The target was the ribosomal processing cysteine protease Prp from Veillonellaceae, or possibly one domain of it.

Target sequence: MITVETWSKPEAFISKFRITGHAEAEDEQLGYDLVCASVSSIALTAAFGIKNVLHKQGVYKSDSGYLLVDLGKESDSYTEVIIQTMLNGLTEVQKQFPERIIMKNHRR

Starting antibody Fv, with heavy (HC) and light (LC) chains each numbered sequentially: VH: EVQLVESGGGLVQPGGSLRLSCAASGFTVSDDDMTWVRQAPGKGLEWVSVIFPGGLTSYADSVKGRFTISRHNSKNTLFLQMNSLRAEDTAVYYCAREYNFDGMDVWGQGTTVTVSS VL: DIQMTQSPSSLSASVGDRVTITCRASQSIHNYLNWYQQKPGKAPKLLIFAATSLQTGAPSRFSGSGSGTDFTLTISSLQPEDFATYYCQQDGPNLTYTFGQGTKLEIK

Predicted starting complex, target first:
Amino acid sequence: MITVETWSKPEAFISKFRITGHAEAEDEQLGYDLVCASVSSIALTAAFGIKNVLHKQGVYKSDSGYLLVDLGKESDSYTEVIIQTMLNGLTEVQKQFPERIIMKNHRR
Amino acid sequence: EVQLVESGGGLVQPGGSLRLSCAASGFTVSDDDMTWVRQAPGKGLEWVSVIFPGGLTSYADSVKGRFTISRHNSKNTLFLQMNSLRAEDTAVYYCAREYNFDGMDVWGQGTTVTVSS
Amino acid sequence: DIQMTQSPSSLSASVGDRVTITCRASQSIHNYLNWYQQKPGKAPKLLIFAATSLQTGAPSRFSGSGSGTDFTLTISSLQPEDFATYYCQQDGPNLTYTFGQGTKLEIK
Repeated sequence: MITVETWSKPEAFISKFRITGHAEAEDEQLGYDLVCASVSSIALTAAFGIKNVLHKQGVYKSDSGYLLVDLGKESDSYTEVIIQTMLNGLTEVQKQFPERIIMKNHRR
Repeated sequence: EVQLVESGGGLVQPGGSLRLSCAASGFTVSDDDMTWVRQAPGKGLEWVSVIFPGGLTSYADSVKGRFTISRHNSKNTLFLQMNSLRAEDTAVYYCAREYNFDGMDVWGQGTTVTVSS
Repeated sequence: DIQMTQSPSSLSASVGDRVTITCRASQSIHNYLNWYQQKPGKAPKLLIFAATSLQTGAPSRFSGSGSGTDFTLTISSLQPEDFATYYCQQDGPNLTYTFGQGTKLEIK
């Protein structure tokens, strides 16, 4: 199960997102997990866009099955475009594999 | 009301095994970061393990390879399987909920594990 | 691994005193720092999260400050019920949850 979490105050830009877990590798025949690969590609591209293209300061932590981006007060309309694009891509993966991905929106 | 209740503590010999349980009410254990924290007699708090909503786990170096955190979502219960127990594992074991980066806001009352010959 | 060092290890103070306790991380943890109070025989109680945010139900005389590596817990006017042990804790940006050694606050 992959969990995608976002944080924002009501009516504010997303300031933090976290993606955790592994899609259970139930298909041993493929030798790798296509859902994990898809999620990782979409999420890391968003993180690199924020860090390396927009040059935003923040916490960027990645490890196997864990990605955290915390922008604090650095979030703006540009970071929101990237994050919403990421969420749209992840939603499309979720539509194909609804049992593999959970989306949670934390509004403070 | 949000509550955590630990059970399964007891006296066990070195090299033995024990499984701790933490029953949750008022929230769903798979929604939050769930942790085990221990405190040896007269000592400070020591983090033991975490399980994240996606099922990823992490362990303190002192327990890695010997302890396994897990959960049973239909029972709304967190577990800590402790194998190859040592005298230094003697402690009160707390389960705690972390509301993701907002700290451990809910704790159980603790269950005592004593590892002694 | 992130080391958390509290100072002082113990402190004697009188009711009404202003008390400060410090916590240092071995590397930057941004604002991922929590403070807990623990009385003998009881579970710890969260006081401060995200370095500066007061937990619901915690007395307003408690405040937190700092970011990066250096953090401070302040009790503005010490009350009789505040005699306890205080712990700082880093909040998992590296997938671990390290506690400081504790500061025992005693009545003078």

All structures and binding effects described here were computed, and none is an experimental finding.

In round 1, the short version for HC Gly54Asp/LC Tyr32Phe was weaker predicted binding. In the parent, HC Gly54 of CDR-H2 grazed target Met1, Thr3, Thr20 and Gly21. LC Tyr32 of CDR-L1 packed against target Val59 and Leu68 and hydrogen-bonded to Asp70. Phenylalanine lacks the hydroxyl for that bond, and aspartate may have crowded the space beside the glycine. The variant could not be placed reliably, so both explanations were inferences.

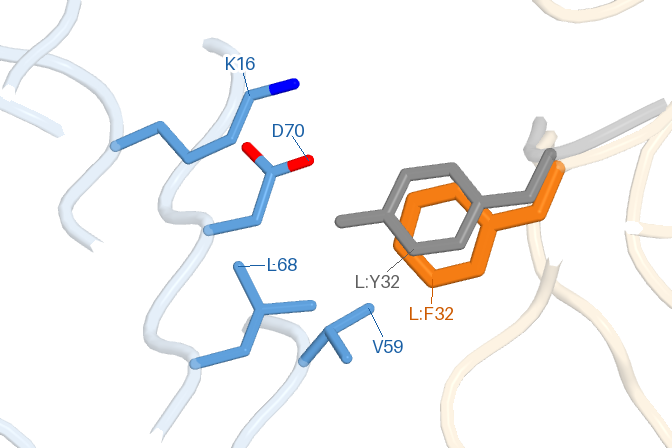
LC Tyr32Phe on the parent pose near target Val59, Leu68 and Asp70, with the old side chain gray, the new one orange and target residues blue. The close-ups each come from a single predicted structure, whose polar contacts are dashed; the text goes by what most predictions agree on, which may be fewer bonds.

Round 2 tested HC Asp31His/HC Leu56Phe, which left the parent as the better predicted binder. HC Asp31 of CDR-H1 had formed a salt bridge with target Lys104, and HC Leu56 of CDR-H2 had rested on target Tyr66. Histidine gave up the negative charge, while phenylalanine brought a larger, stiffer side chain. Either might have mattered, but no dependable pose emerged.

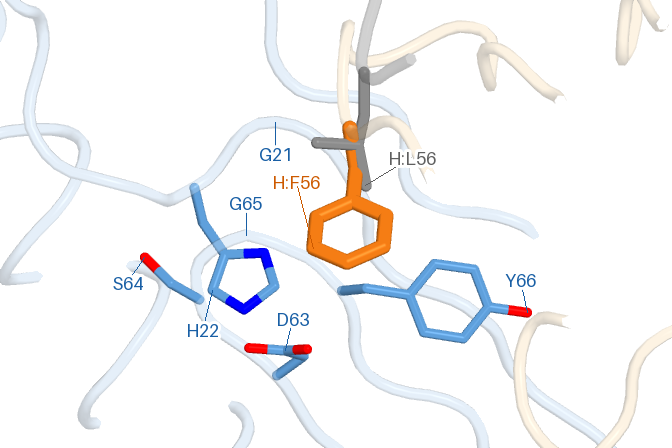
HC Leu56Phe near target Gly21, Asp63 and Tyr66.

For HC Gly54His/LC Pro93Asp in round 3, the computed outcome relative to the parent was a loss. Both original residues had made only glancing contact, LC Pro93 of CDR-L3 with target Lys61. An aspartate could in principle pair with that lysine, but the variant's placement was uncertain. An imidazole may have been too bulky at HC 54, or CDR-L3 may have missed the rigidity of proline.

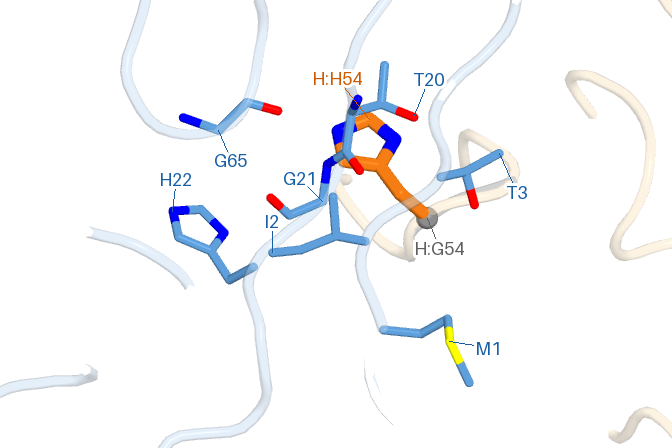
HC Gly54His on the parent pose near target Met1, Thr3, Thr20 and Gly21.

With HC Pro53Glu/LC His30Val applied in round 4, predicted binding was reduced. HC Pro53 had packed against target Thr3, and LC His30 against target Val59. No reliable pose was found. Glutamate possibly loosened CDR-H2 or brought an acid too close to target Glu5, and the shorter valine may have fallen short of Val59.

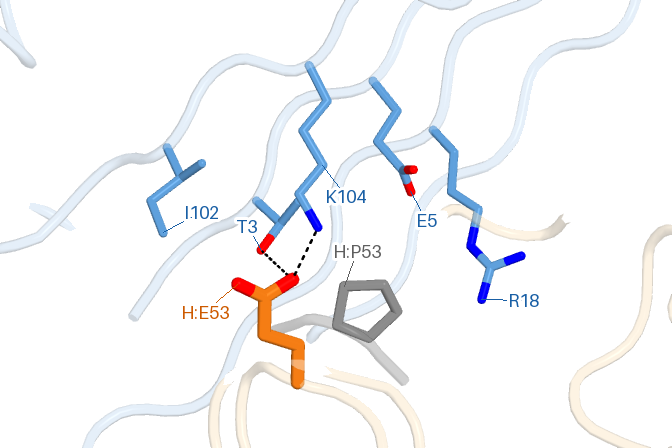
HC Pro53Glu near target Thr3, Glu5, Arg18 and Lys104.

As a result of HC Phe52Tyr/LC Tyr32Phe in round 5, modelled affinity was lost. The pair added a hydroxyl to the CDR-H2 ring lying against target Tyr66 and removed the one able to bond with target Asp70. Again the pose was unresolved. Two unfavorable variants now shared LC Tyr32Phe, which suggested that its hydroxyl mattered without isolating the effect.

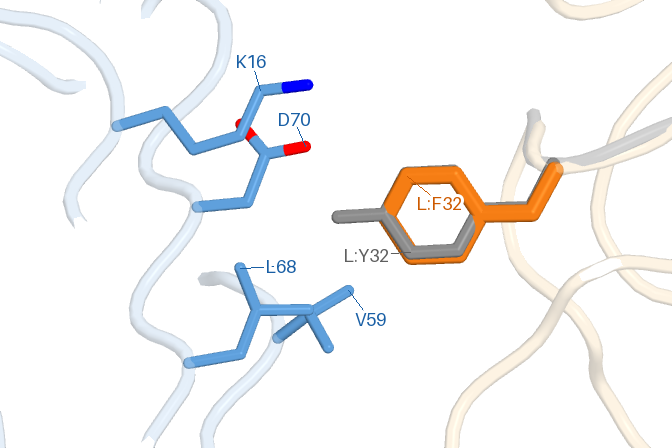
LC Tyr32Phe on the parent pose near target Lys16, Val59, Leu68 and Asp70.

In round 6, the short version for HC Asp31Thr/LC Gly92Tyr was stronger predicted binding. HC Thr31 traded the salt bridge with target Lys104 for packing and a backbone hydrogen bond to the same residue. LC Gly92 had made no consistent contact, whereas the tyrosine lay against target Val59, and neighboring LC Pro93 gained packing on target Tyr66 and Leu68. Fuller coverage of this largely nonpolar strand surface plausibly helped, although the two contributions could not be separated. This variant became the parent.

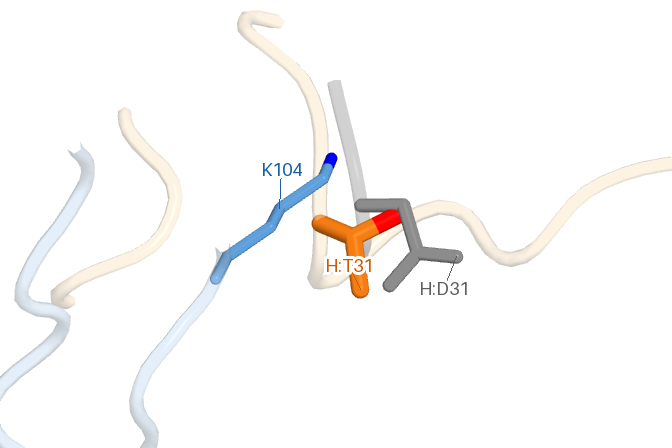
HC Asp31Thr beside target Lys104.

Round 7 introduced HC Asp32His/HC Asp33Asn/LC Tyr32Trp/LC Phe49Glu, and the parent remained the better predicted binder by a wide margin. In the parent, HC Asp33 formed a salt bridge with target Arg18, and LC Tyr32 bonded to target Asp70. HC Asp32 only skimmed target Lys104, as framework residue LC Phe49 did target Arg108. The variant had no credible pose. Neutralizing acids that faced basic residues was one likely cost, and tryptophan probably could not reproduce the tyrosine's bonding geometry.

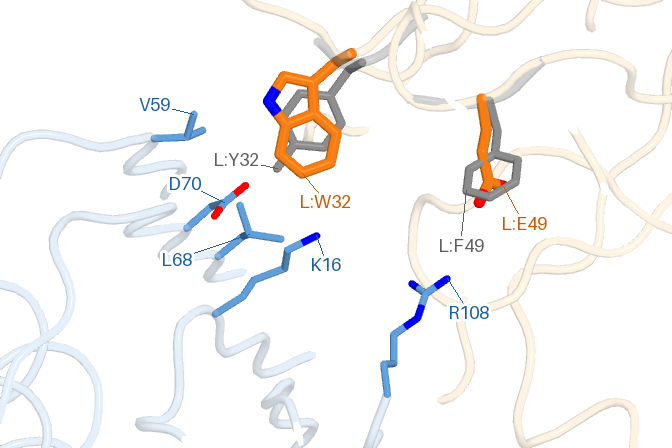
LC Tyr32Trp/LC Phe49Glu on the parent pose near target Val59, Leu68, Asp70 and Arg108.

The computed outcome for HC Gly54Ser/LC Leu95Met in round 8 was a large loss against the parent. HC Gly54 had by then formed a backbone hydrogen bond to target Thr20, while LC Leu95 packed against target Asp63 and Tyr66. These modest changes left the docking uncertain. Aspartate, histidine and serine at HC 54 had all accompanied losses, consistent with little room for a side chain, though the more flexible methionine could also have contributed.

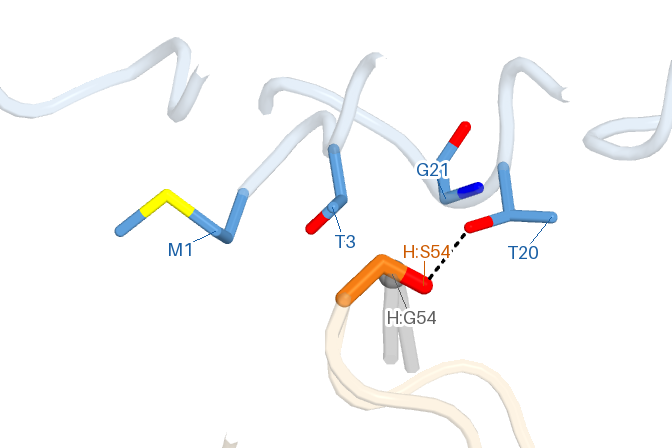
HC Gly54Ser near target Met1, Thr3, Thr20 and Gly21.

With HC Asp33Gly/HC Tyr99Val/HC Phe101Trp/LC Tyr32Ile applied in round 9, expected binding was sharply reduced. The substitutions removed the groups that had paired with target Arg18 and Asp70. In CDR-H3, they shortened HC Tyr99, which had brushed target His106, and enlarged HC Phe101, which had sat against target Trp7, Lys16 and Leu68. With so much altered and no trustworthy pose, no single cause could be assigned.

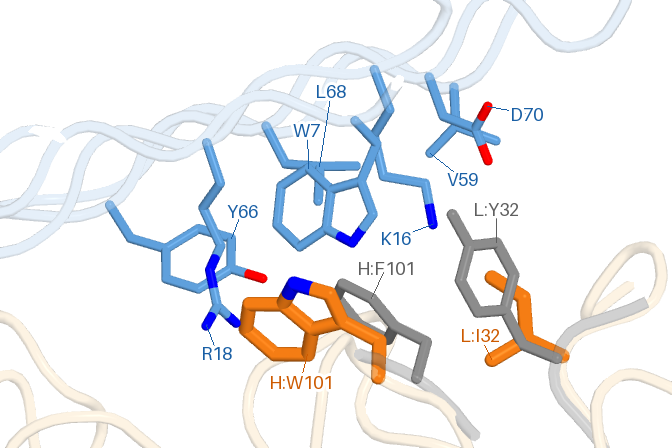
HC Phe101Trp/LC Tyr32Ile on the parent pose near target Trp7, Lys16, Leu68 and Asp70.

As a result of HC Asp33Asn/HC Tyr99Phe in round 10, predicted affinity fell steeply. The variant could not be positioned with confidence. Asparagine keeps the shape of aspartate but cannot form its salt bridge with target Arg18. Since HC Tyr99 had been only marginally in contact with target His106, the missing charge seemed the likelier cause, in line with rounds 7 and 9.

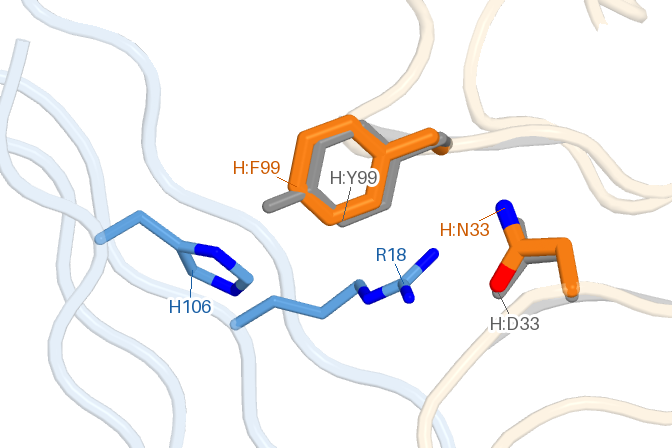
HC Tyr99Phe/HC Asp33Asn on the parent pose near target Arg18 and His106.

In round 11, the short version for HC Asn100Arg/LC His30Tyr was much stronger predicted binding. HC Asn100 had hydrogen-bonded to target Trp7 and His106 and packed on the latter. The arginine packed on both and made a backbone hydrogen bond to Trp7, despite approaching the like-charged target Arg108. LC Tyr30 kept the contact with target Val59, while LC Pro93 lost its packing on target Lys61 and Tyr66. Larger side chains may have covered these surfaces better, but the contacts did not fully explain the size of the gain. Both substitutions were carried forward.

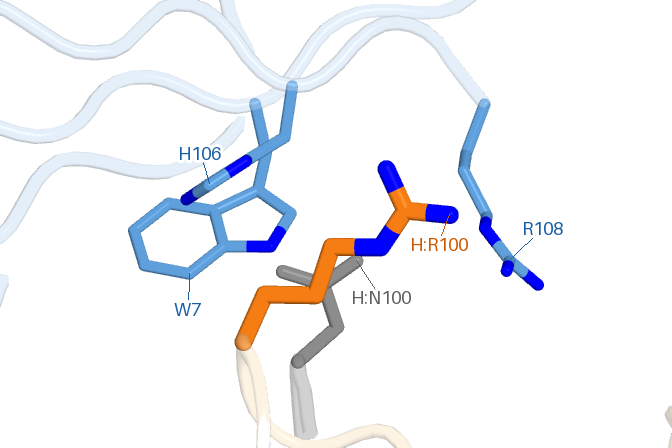
HC Asn100Arg near target Trp7, His106 and Arg108.

Round 12 tested HC Thr31Asp/LC Asn94Ala, which left the parent as by far the better predicted binder. HC Thr31 had made a backbone hydrogen bond to target Lys104, and LC Asn94 of CDR-L3 had only grazed target Lys61. No convincing pose was obtained. The parent's contacts did not account for so large a drop, particularly as aspartate at HC 31 had paired with Lys104 in the starting design.

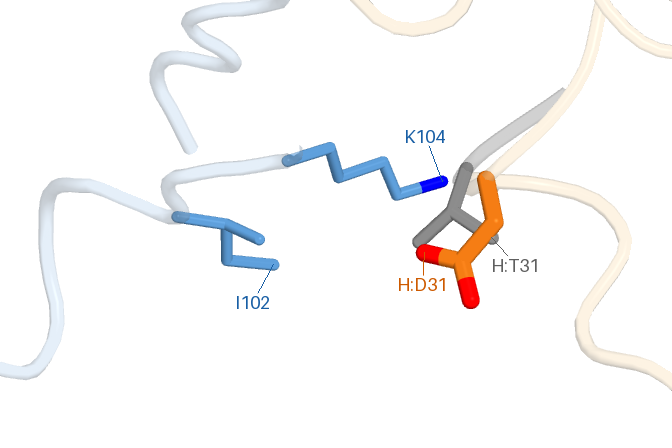
HC Thr31Asp on the parent pose near target Ile102 and Lys104.

For HC Phe52Leu/HC Arg100Asn/LC Pro93Gly/LC Asn94Ala in round 13, the computed outcome relative to the parent was a gain. The antibody shifted on the target. HC Leu52 packed against target Arg18, whereas the phenylalanine had lain on Tyr66. The restored HC Asn100 still packed on target Trp7, no longer set a positive charge near Arg108, and hydrogen-bonded to Lys16, including through the backbone. LC Gly93 gave up the proline's packing on target Val59 and Leu68 and merely skimmed Lys61, while LC Ala94 settled against Tyr66.

Elsewhere, HC Asp32 exchanged a salt bridge with target Lys104 for one with Arg108. HC Pro53 came to rest on target Glu5, and HC Asp33 moved close to that like charge. HC Thr31 lost its bond to target Lys104, and HC Leu56 left target Tyr66. The benefit presumably came from the rearranged interface as a whole, and the variant became the parent.

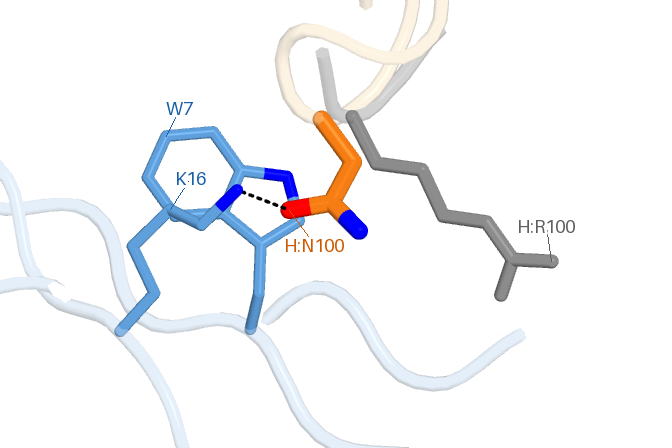
HC Arg100Asn near target Trp7 and Lys16, with the earlier binder superposed on the new pose.

With HC Thr31Asp/HC Asp102Glu applied in round 14, predicted binding was enhanced. In the shifted pose, HC Thr31 had made only fleeting contact with target His106 and Arg108. The aspartate formed a salt bridge with target Lys104, and HC Ser30 gained a backbone hydrogen bond to that lysine. Neither residue at HC 102 engaged the target consistently, so HC Asp31 was the more plausible contributor, although an indirect effect through CDR-H3 remained possible. The contrast with round 12 suggested that its value depended on the pose and the accompanying substitutions. Both changes were retained.

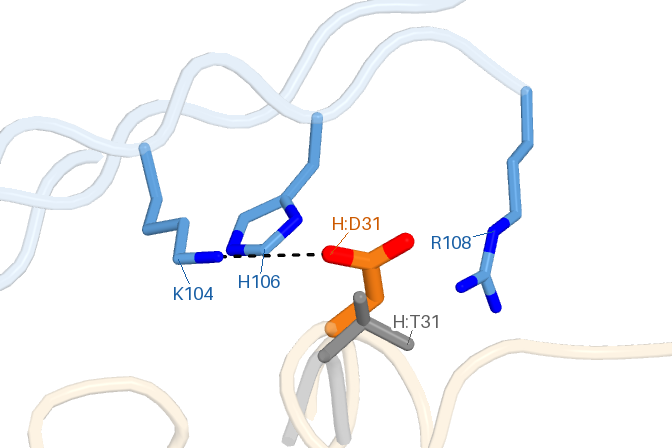
HC Thr31Asp near target Lys104, His106 and Arg108.

As a result of HC Asp33Glu/HC Pro53Tyr in round 15, modelled affinity declined. HC Glu33 preserved the salt bridge with target Arg18 and avoided the close approach to Glu5. HC Tyr53 packed against target Ile102, Lys104 and His106, where the proline had contacted Glu5 and Lys104. However, both the HC Ser30 hydrogen bond and the HC Asp31 salt bridge to Lys104 disappeared. The bulky ring may have displaced these polar contacts, which its added packing apparently did not repay.

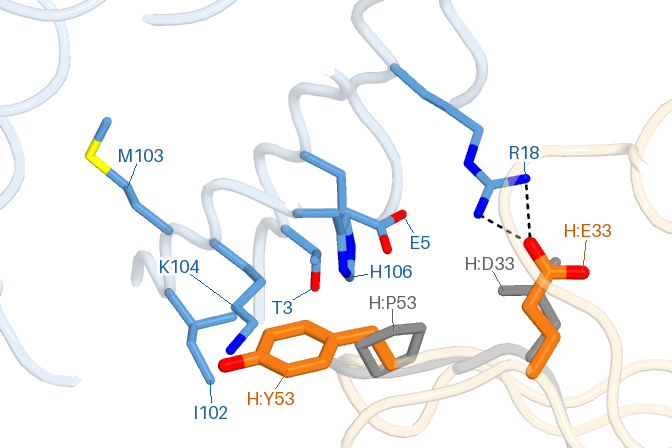
HC Pro53Tyr/HC Asp33Glu near target Glu5, Arg18, Ile102, Lys104 and His106.

The round 14 variant was the best design overall, with a confidently modelled interface and far stronger predicted binding than the starting antibody. It carried HC Phe52Leu/HC Asp102Glu and LC His30Tyr/LC Gly92Tyr/LC Pro93Gly/LC Asn94Ala, with HC 31 and HC 100 back at their original residues.

Its sequence was: VH: EVQLVESGGGLVQPGGSLRLSCAASGFTVSDDDMTWVRQAPGKGLEWVSVILPGGLTSYADSVKGRFTISRHNSKNTLFLQMNSLRAEDTAVYYCAREYNFEGMDVWGQGTTVTVSS VL: DIQMTQSPSSLSASVGDRVTITCRASQSIYNYLNWYQQKPGKAPKLLIFAATSLQTGAPSRFSGSGSGTDFTLTISSLQPEDFATYYCQQDYGALTYTFGQGTKLEIK

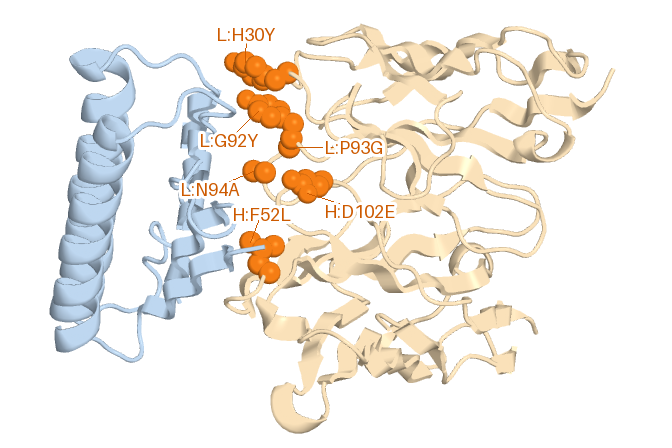
The final complex, with the target pale blue, the binder pale orange and side chains differing from the start shown as orange spheres.

Overall, the predictions favored an acidic CDR-H1 facing the target's basic residues, with HC Asp31, Asp32 and Asp33 pairing with target Lys104, Arg108 and Arg18, respectively. They favored aromatic CDR-H3 side chains on the target's strands: HC Tyr99 against Trp7, His106 and Arg108, and HC Phe101 against Lys16, Arg18 and Leu68. Between them, polar HC Asn100 bonded to target Lys16, although arginine had suited the earlier pose. Aliphatic HC Leu52, Pro53 and Leu56 covered the surface around target Glu5, Arg18 and Thr20. On the light chain, LC Tyr30 and Tyr92 lay on target Val59 and Lys61, LC Tyr32 combined ring packing with a hydrogen bond to target Asp70, and nonpolar LC Ala94 and Leu95 met target Tyr66.

The predictions disfavored variants that removed the charge at HC 33, replaced LC Tyr32, added a side chain at HC Gly54, or put glutamate or tyrosine in place of HC Pro53. Because every substitution was tested alongside others, these preferences remained inferences from combinations.